# Mutating a nanobody against an MmcQ/YjbR family protein

The target is an MmcQ/YjbR family DNA-binding protein from Rhodobacterales, possibly a single domain of it: MFEEFVERHCKSLPGARLAEPFGPDMYVWTVAEKMFAAYTKGSTGVSIRARSAQEAQKMIQQGKAVSAPYLKSGGWVMVEWRNTSPHELRRYITQSYAQVRAELNPNQQASLPPFDAAQFKG

The starting binder is a 124-residue nanobody: QVQLQESGGGLVQAGGSLRLSCAASGRISDGLNIGWFRQAPGKEREFVAAVSWALDITYYADSVKGRFTISRDNAKNTVFLQMNSLKPEDTAVYYCAGVSINYRVSDEDKYAYWGKGTQVTVSS

The site combines target strands bearing Met26, Val28, Thr30, Met35 and Trp76 with loops bearing Glu20 to Pro24, Glu33, Tyr70 and Leu71. The nanobody's CDR2 loop lies against a hydrophobic patch, while CDR3 makes more polar contacts. Numbering is sequential along each chain rather than by an antibody scheme, and every mutation is in the nanobody. All structures and binding effects here are computed, not measured.

Round 1. What does mutating Ala54 to Ile in CDR2 do? Result: it comes out ahead in the prediction and is kept. Alanine only grazes the target's Tyr70 and Leu71, whereas isoleucine packs against Met35, Leu71 and Trp76. The larger side chain probably fills unused hydrophobic space, outweighing contacts lost by the binder's Tyr59 and Val105.

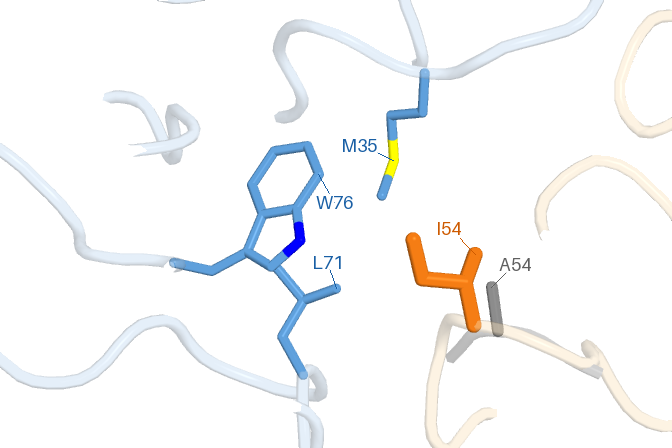
Ala54 to Ile, with the old side chain in gray, the new one in orange, and target residues Met35, Leu71 and Trp76 in blue. Here and below, any dashes link polar atoms that lie close in one sampled model; a bond that most other predictions lack is treated as absent in the text.

Round 2. How about Ser52 to Trp, also in CDR2? Result: it is predicted to destabilize the complex greatly. Serine touches only the target's Phe22, and tryptophan adds Met26, Val28 and Met35. However, the binder's Ile54 loses Met35 and Trp76, suggesting that the big ring crowds out existing packing.

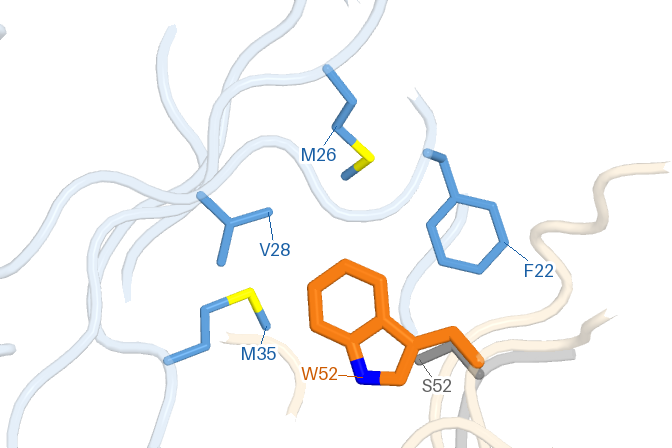
Ser52 to Trp, with target residues Phe22, Met26, Val28 and Met35.

Round 3. What happens with Ser29 to Glu in CDR1? Result: the prediction is essentially unchanged, and serine stays. Glutamate turns a glancing contact with the target's Lys34 into a salt bridge. The pairing may only repay the cost of taking both charges partly out of water.

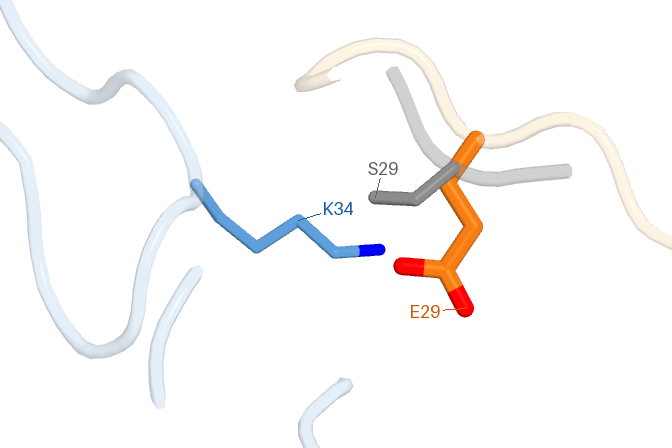
Ser29 to Glu, with target residue Lys34.

Round 4. And Gly31 to Val, in the same loop? Result: it falls far behind in the prediction. Glycine just brushes the target's Glu33. Valine rests against Lys34, while the binder's Ile101 loses its hold on Glu33. The loop may need glycine's small size or backbone freedom.

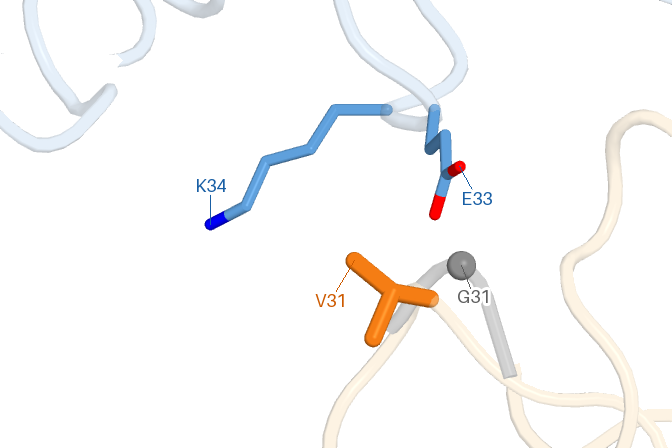
Gly31 to Val, with target residues Glu33 and Lys34.

Round 5. What about Ser100 to Tyr in CDR3? Result: the mutation is predicted to destabilize the complex. Both residues contact the target's Glu33, but with tyrosine the binder's Ile101 loses that partner and Asn102 loses its hydrogen bond to the target's Thr30. The ring seems to unsettle its neighbors.

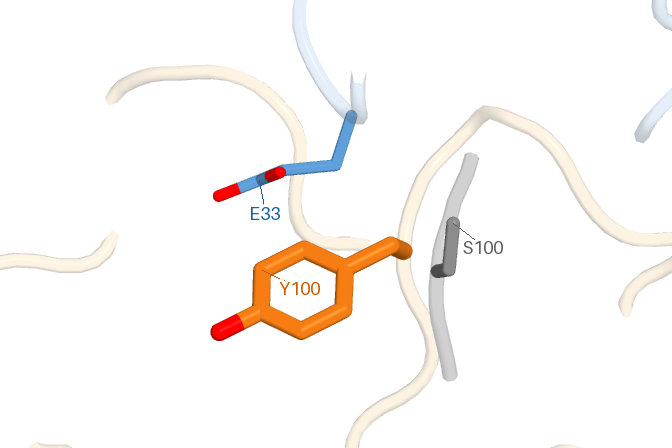
Ser100 to Tyr, with target residue Glu33.

Round 6. How does Tyr59 to Ile in CDR2 fare? Result: it comes out ahead in the prediction, joining Ile54 in the best design so far. Tyrosine now hardly reaches the target's Phe22, while isoleucine packs against it, as does the binder's Asn33. A compact hydrophobic side chain appears to fit that ring better.

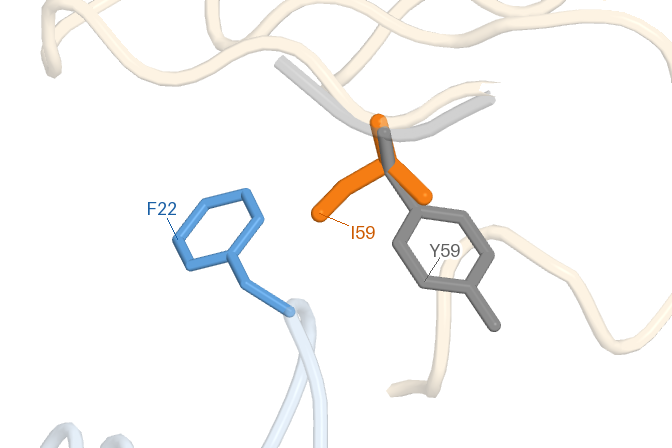
Tyr59 to Ile, with target residue Phe22.

Round 7. What if Ser52 to Met is paired with Arg104 to Asn in CDR3? Result: the pair is predicted to be strongly destabilizing. Methionine adds the target's Val28, but the binder's Asn33 and Leu55 lose Phe22. Asparagine gives up arginine's salt bridge and backbone hydrogen bond to the target's Glu20. Either mutation could be responsible.

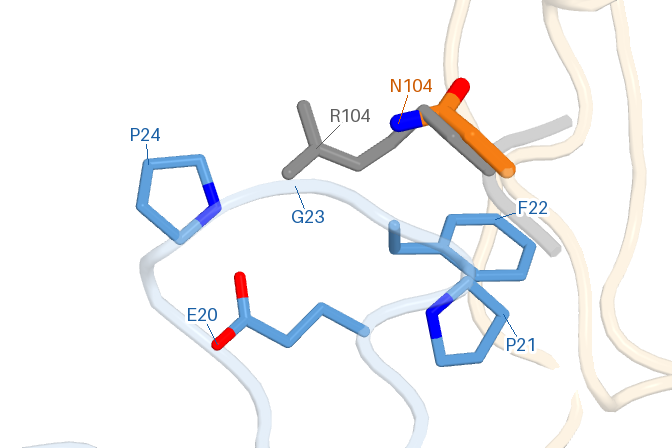
Arg104 to Asn, with target residues Glu20 through Pro24.

Round 8. What does Gly31 to Pro do? Result: it comes out behind in the prediction. The nanobody shifts, bringing proline against the target's Met35, Leu71 and Trp76, while the binder's Leu55 loses Phe22, Met35 and Tyr70. As with valine, replacing this glycine seems to cost contacts elsewhere.

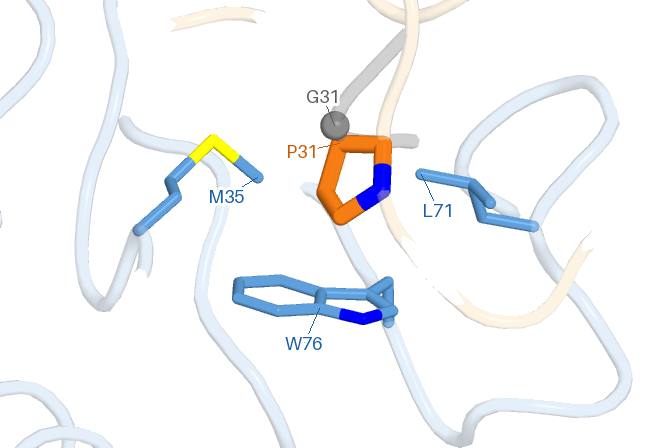
Gly31 to Pro, with the old binder laid onto the new pose and target residues Met35, Leu71 and Trp76.

Round 9. How about Leu55 to Ile in CDR2 with Tyr103 to Gln in CDR3? Result: together they are predicted to destabilize the complex. Isoleucine keeps the target's Phe22 and Met35 but loses Tyr70 and Leu71. Tyrosine only skims Arg17 and Pro21, and glutamine skims Pro21 alone. This round cannot separate the two effects.

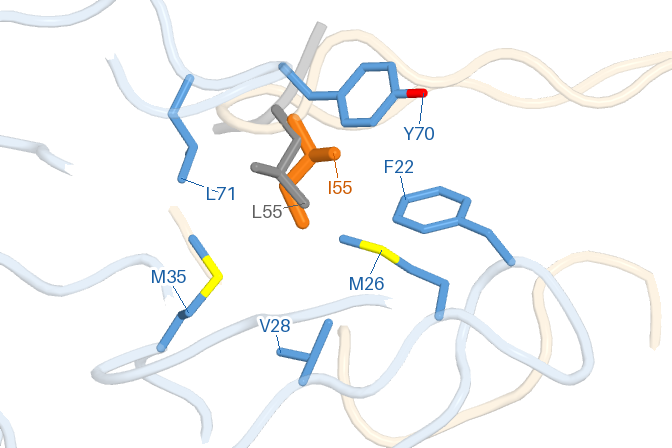
Leu55 to Ile, with target residues including Phe22, Met35, Tyr70 and Leu71.

Round 10. What happens with Asn102 to Val in CDR3? Result: the prediction puts it far behind. Asparagine hydrogen-bonds to the target's Thr30 and lies against Arg17 and Glu33. Valine touches Thr30 and Glu33 but loses the bond and Arg17, and the binder's Ile101 loses Glu33. This polar spot probably needs a polar partner.

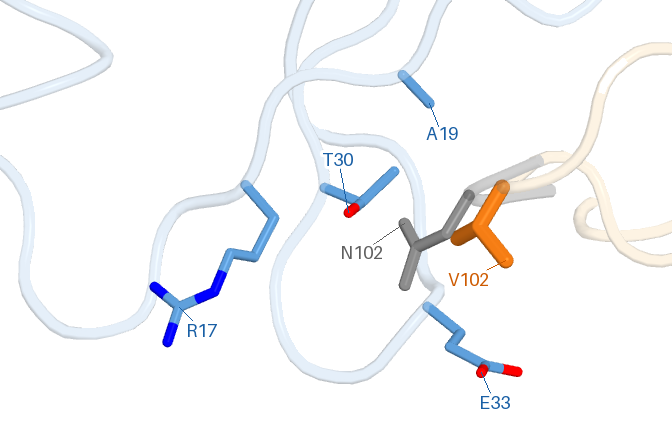
Asn102 to Val, with target residues Arg17, Ala19, Thr30 and Glu33.

Round 11. And Asp56 to Leu in CDR2? Result: leucine comes out behind in the prediction. The backbone hydrogen bond to the target's Tyr70 survives, but aspartate's salt bridge with Lys72 is gone. A hydrophobic side chain may sit poorly beside that charge.

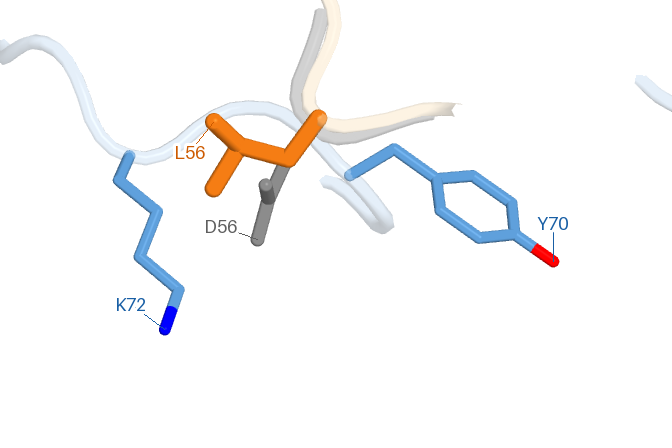
Asp56 to Leu, with target residues Tyr70 and Lys72.

Round 12. What about Asp56 to Ser? Result: the prediction is about level, and aspartate stays. Serine also keeps the backbone bond to the target's Tyr70 and loses the Lys72 salt bridge. The bridge therefore looks dispensable, and leucine's problem is more likely its bulk or hydrophobicity.

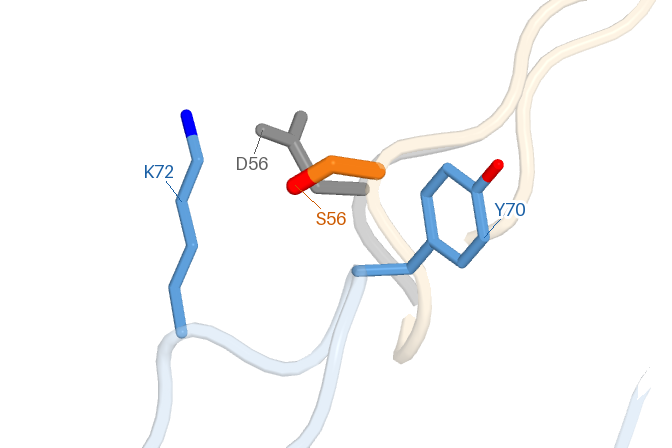
Asp56 to Ser, with target residues Tyr70 and Lys72.

Round 13. How does Asn102 to Leu fare? Result: it is predicted to destabilize the complex, though less than valine. Leucine reaches the target's Arg17, Thr30 and Glu33, which may soften the loss. Neither replacement can hydrogen-bond to Thr30 through its side chain, the likely shared weakness.

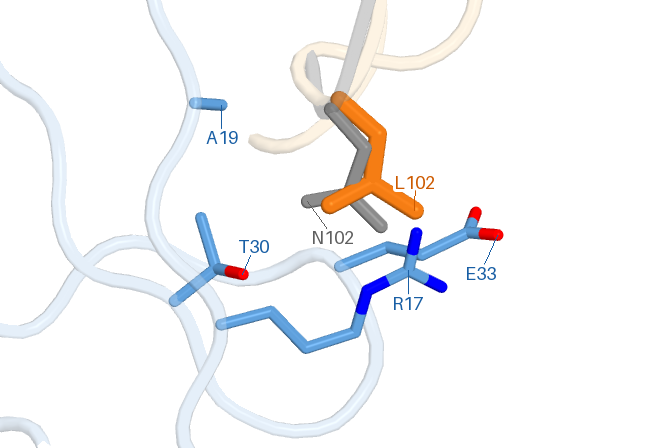
Asn102 to Leu, with target residues Arg17, Ala19, Thr30 and Glu33.

Round 14. What does Leu55 to Ile do alone? Result: it makes no real difference to the prediction, so leucine remains. Isoleucine trades the target's Tyr70 and Leu71 for Met26, keeping Phe22 and Met35. That points to Tyr103 to Gln, alone or in combination, as the trouble in round 9, although its faint contacts do not explain why.

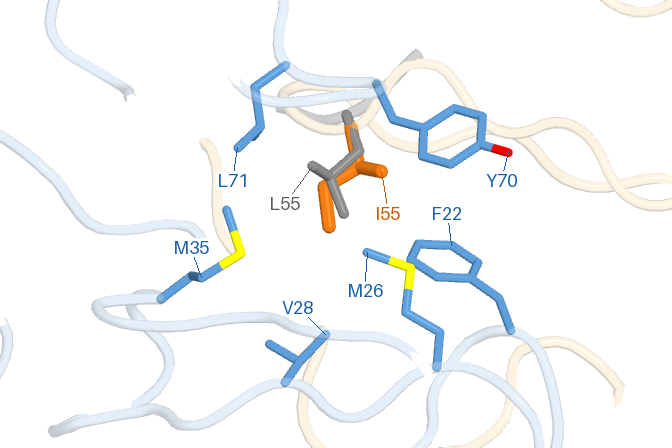
Leu55 to Ile, with target residues including Phe22, Met26, Met35, Tyr70 and Leu71.

Round 15. What if Gly31 to Ala comes with Arg104 to Lys? Result: the pair comes out behind in the prediction. Alanine meets the target's Glu33 and Lys34, while the binder's Ile101 loses Glu33. Lysine keeps the positive charge yet loses both of arginine's bonds to the target's Glu20. The blame cannot be divided.

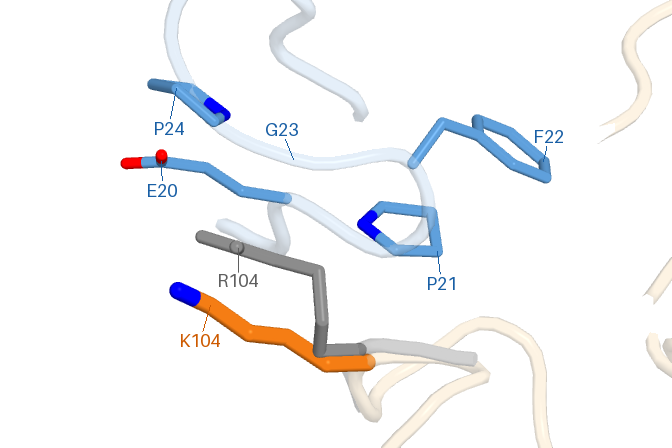
Arg104 to Lys, with target residues Glu20 through Pro24.

Round 16. How about Ser52 to Gly with Asp56 to Ser? Result: the pair is predicted to stabilize the complex, and both are kept. Glycine has only marginal contact with the target's Phe22. Ser56 gives up Lys72 but adds a second hydrogen bond to the backbone of Tyr70. Since Ser56 alone is neutral, the gain probably depends on glycine, which may let CDR2 settle more comfortably.

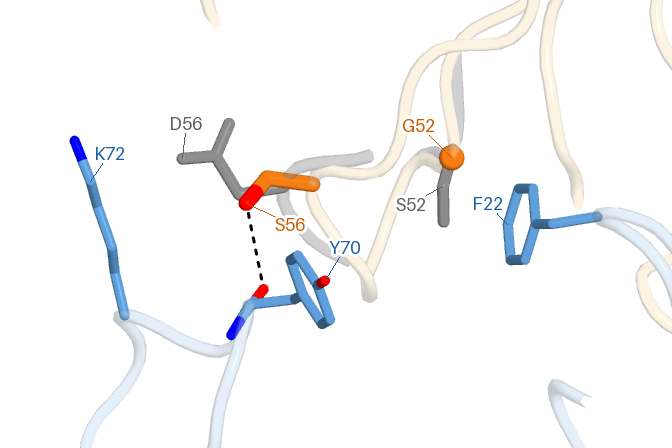
Ser52 to Gly and Asp56 to Ser, with target residues Phe22, Tyr70 and Lys72.

Round 17. What happens with Gly52 to Arg? Result: it lands far behind in the prediction. No reliable bound structure emerges, so there are no new contacts to interpret. A long, charged side chain plausibly cannot fit where glycine sits beside the target's Phe22.

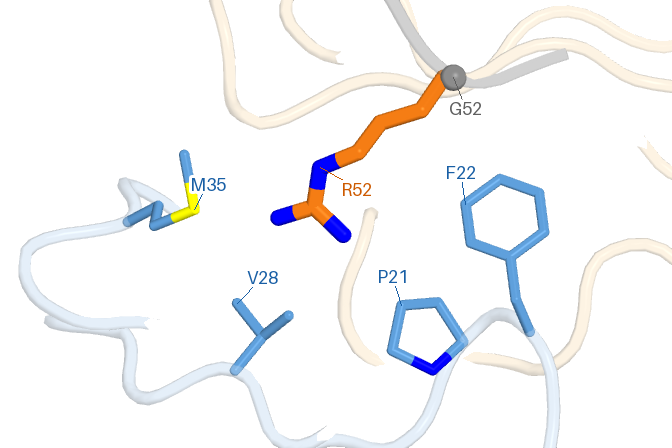
Gly52 to Arg, with target residues Pro21, Phe22, Val28 and Met35.

The best design overall comes from round 16 and carries Gly52, Ile54, Ser56 and Ile59. It is far ahead of the start in the prediction, with a confidently modelled interface.

Its sequence is: QVQLQESGGGLVQAGGSLRLSCAASGRISDGLNIGWFRQAPGKEREFVAAVGWILSITIYADSVKGRFTISRDNAKNTVFLQMNSLKPEDTAVYYCAGVSINYRVSDEDKYAYWGKGTQVTVSS

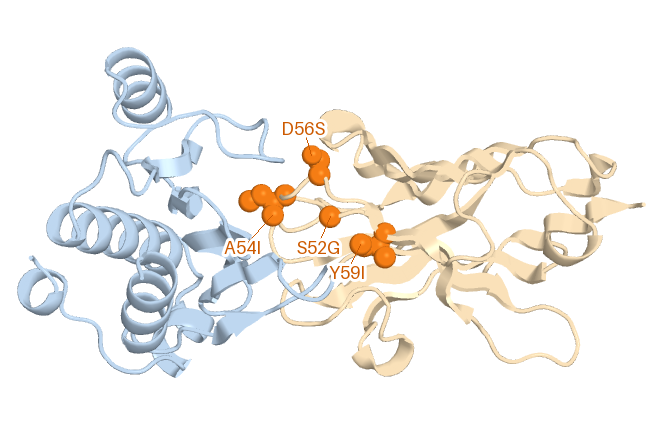
The final complex, with the target in pale blue, the binder in pale orange and side chains that differ from the start as orange spheres.

For this target, the predictions favor aliphatic CDR2 side chains on the hydrophobic patch. The binder's Ile54 meets the target's Met35, Leu71 and Trp76, while Leu55 (or isoleucine), Ile57 and Ile59 gather around the target's Phe22. Binder position 56 suits serine or aspartate, with its backbone bonded to the target's Tyr70.

In CDR3, the favored design pairs Ser100 with the target's Glu33, Ile101 with Val28 and Glu33, Asn102 with Thr30, and Val105 with the backbone of Pro21. Arg104 bonds to the target's Glu20 and looks worth keeping, as does Tyr103, though neither is mutated alone.

The predictions argue against replacing the binder's Gly31, adding bulk at 52 or 100, and putting hydrophobic side chains at 56 or 102. Extra contacts tend not to help when they cost neighboring residues theirs.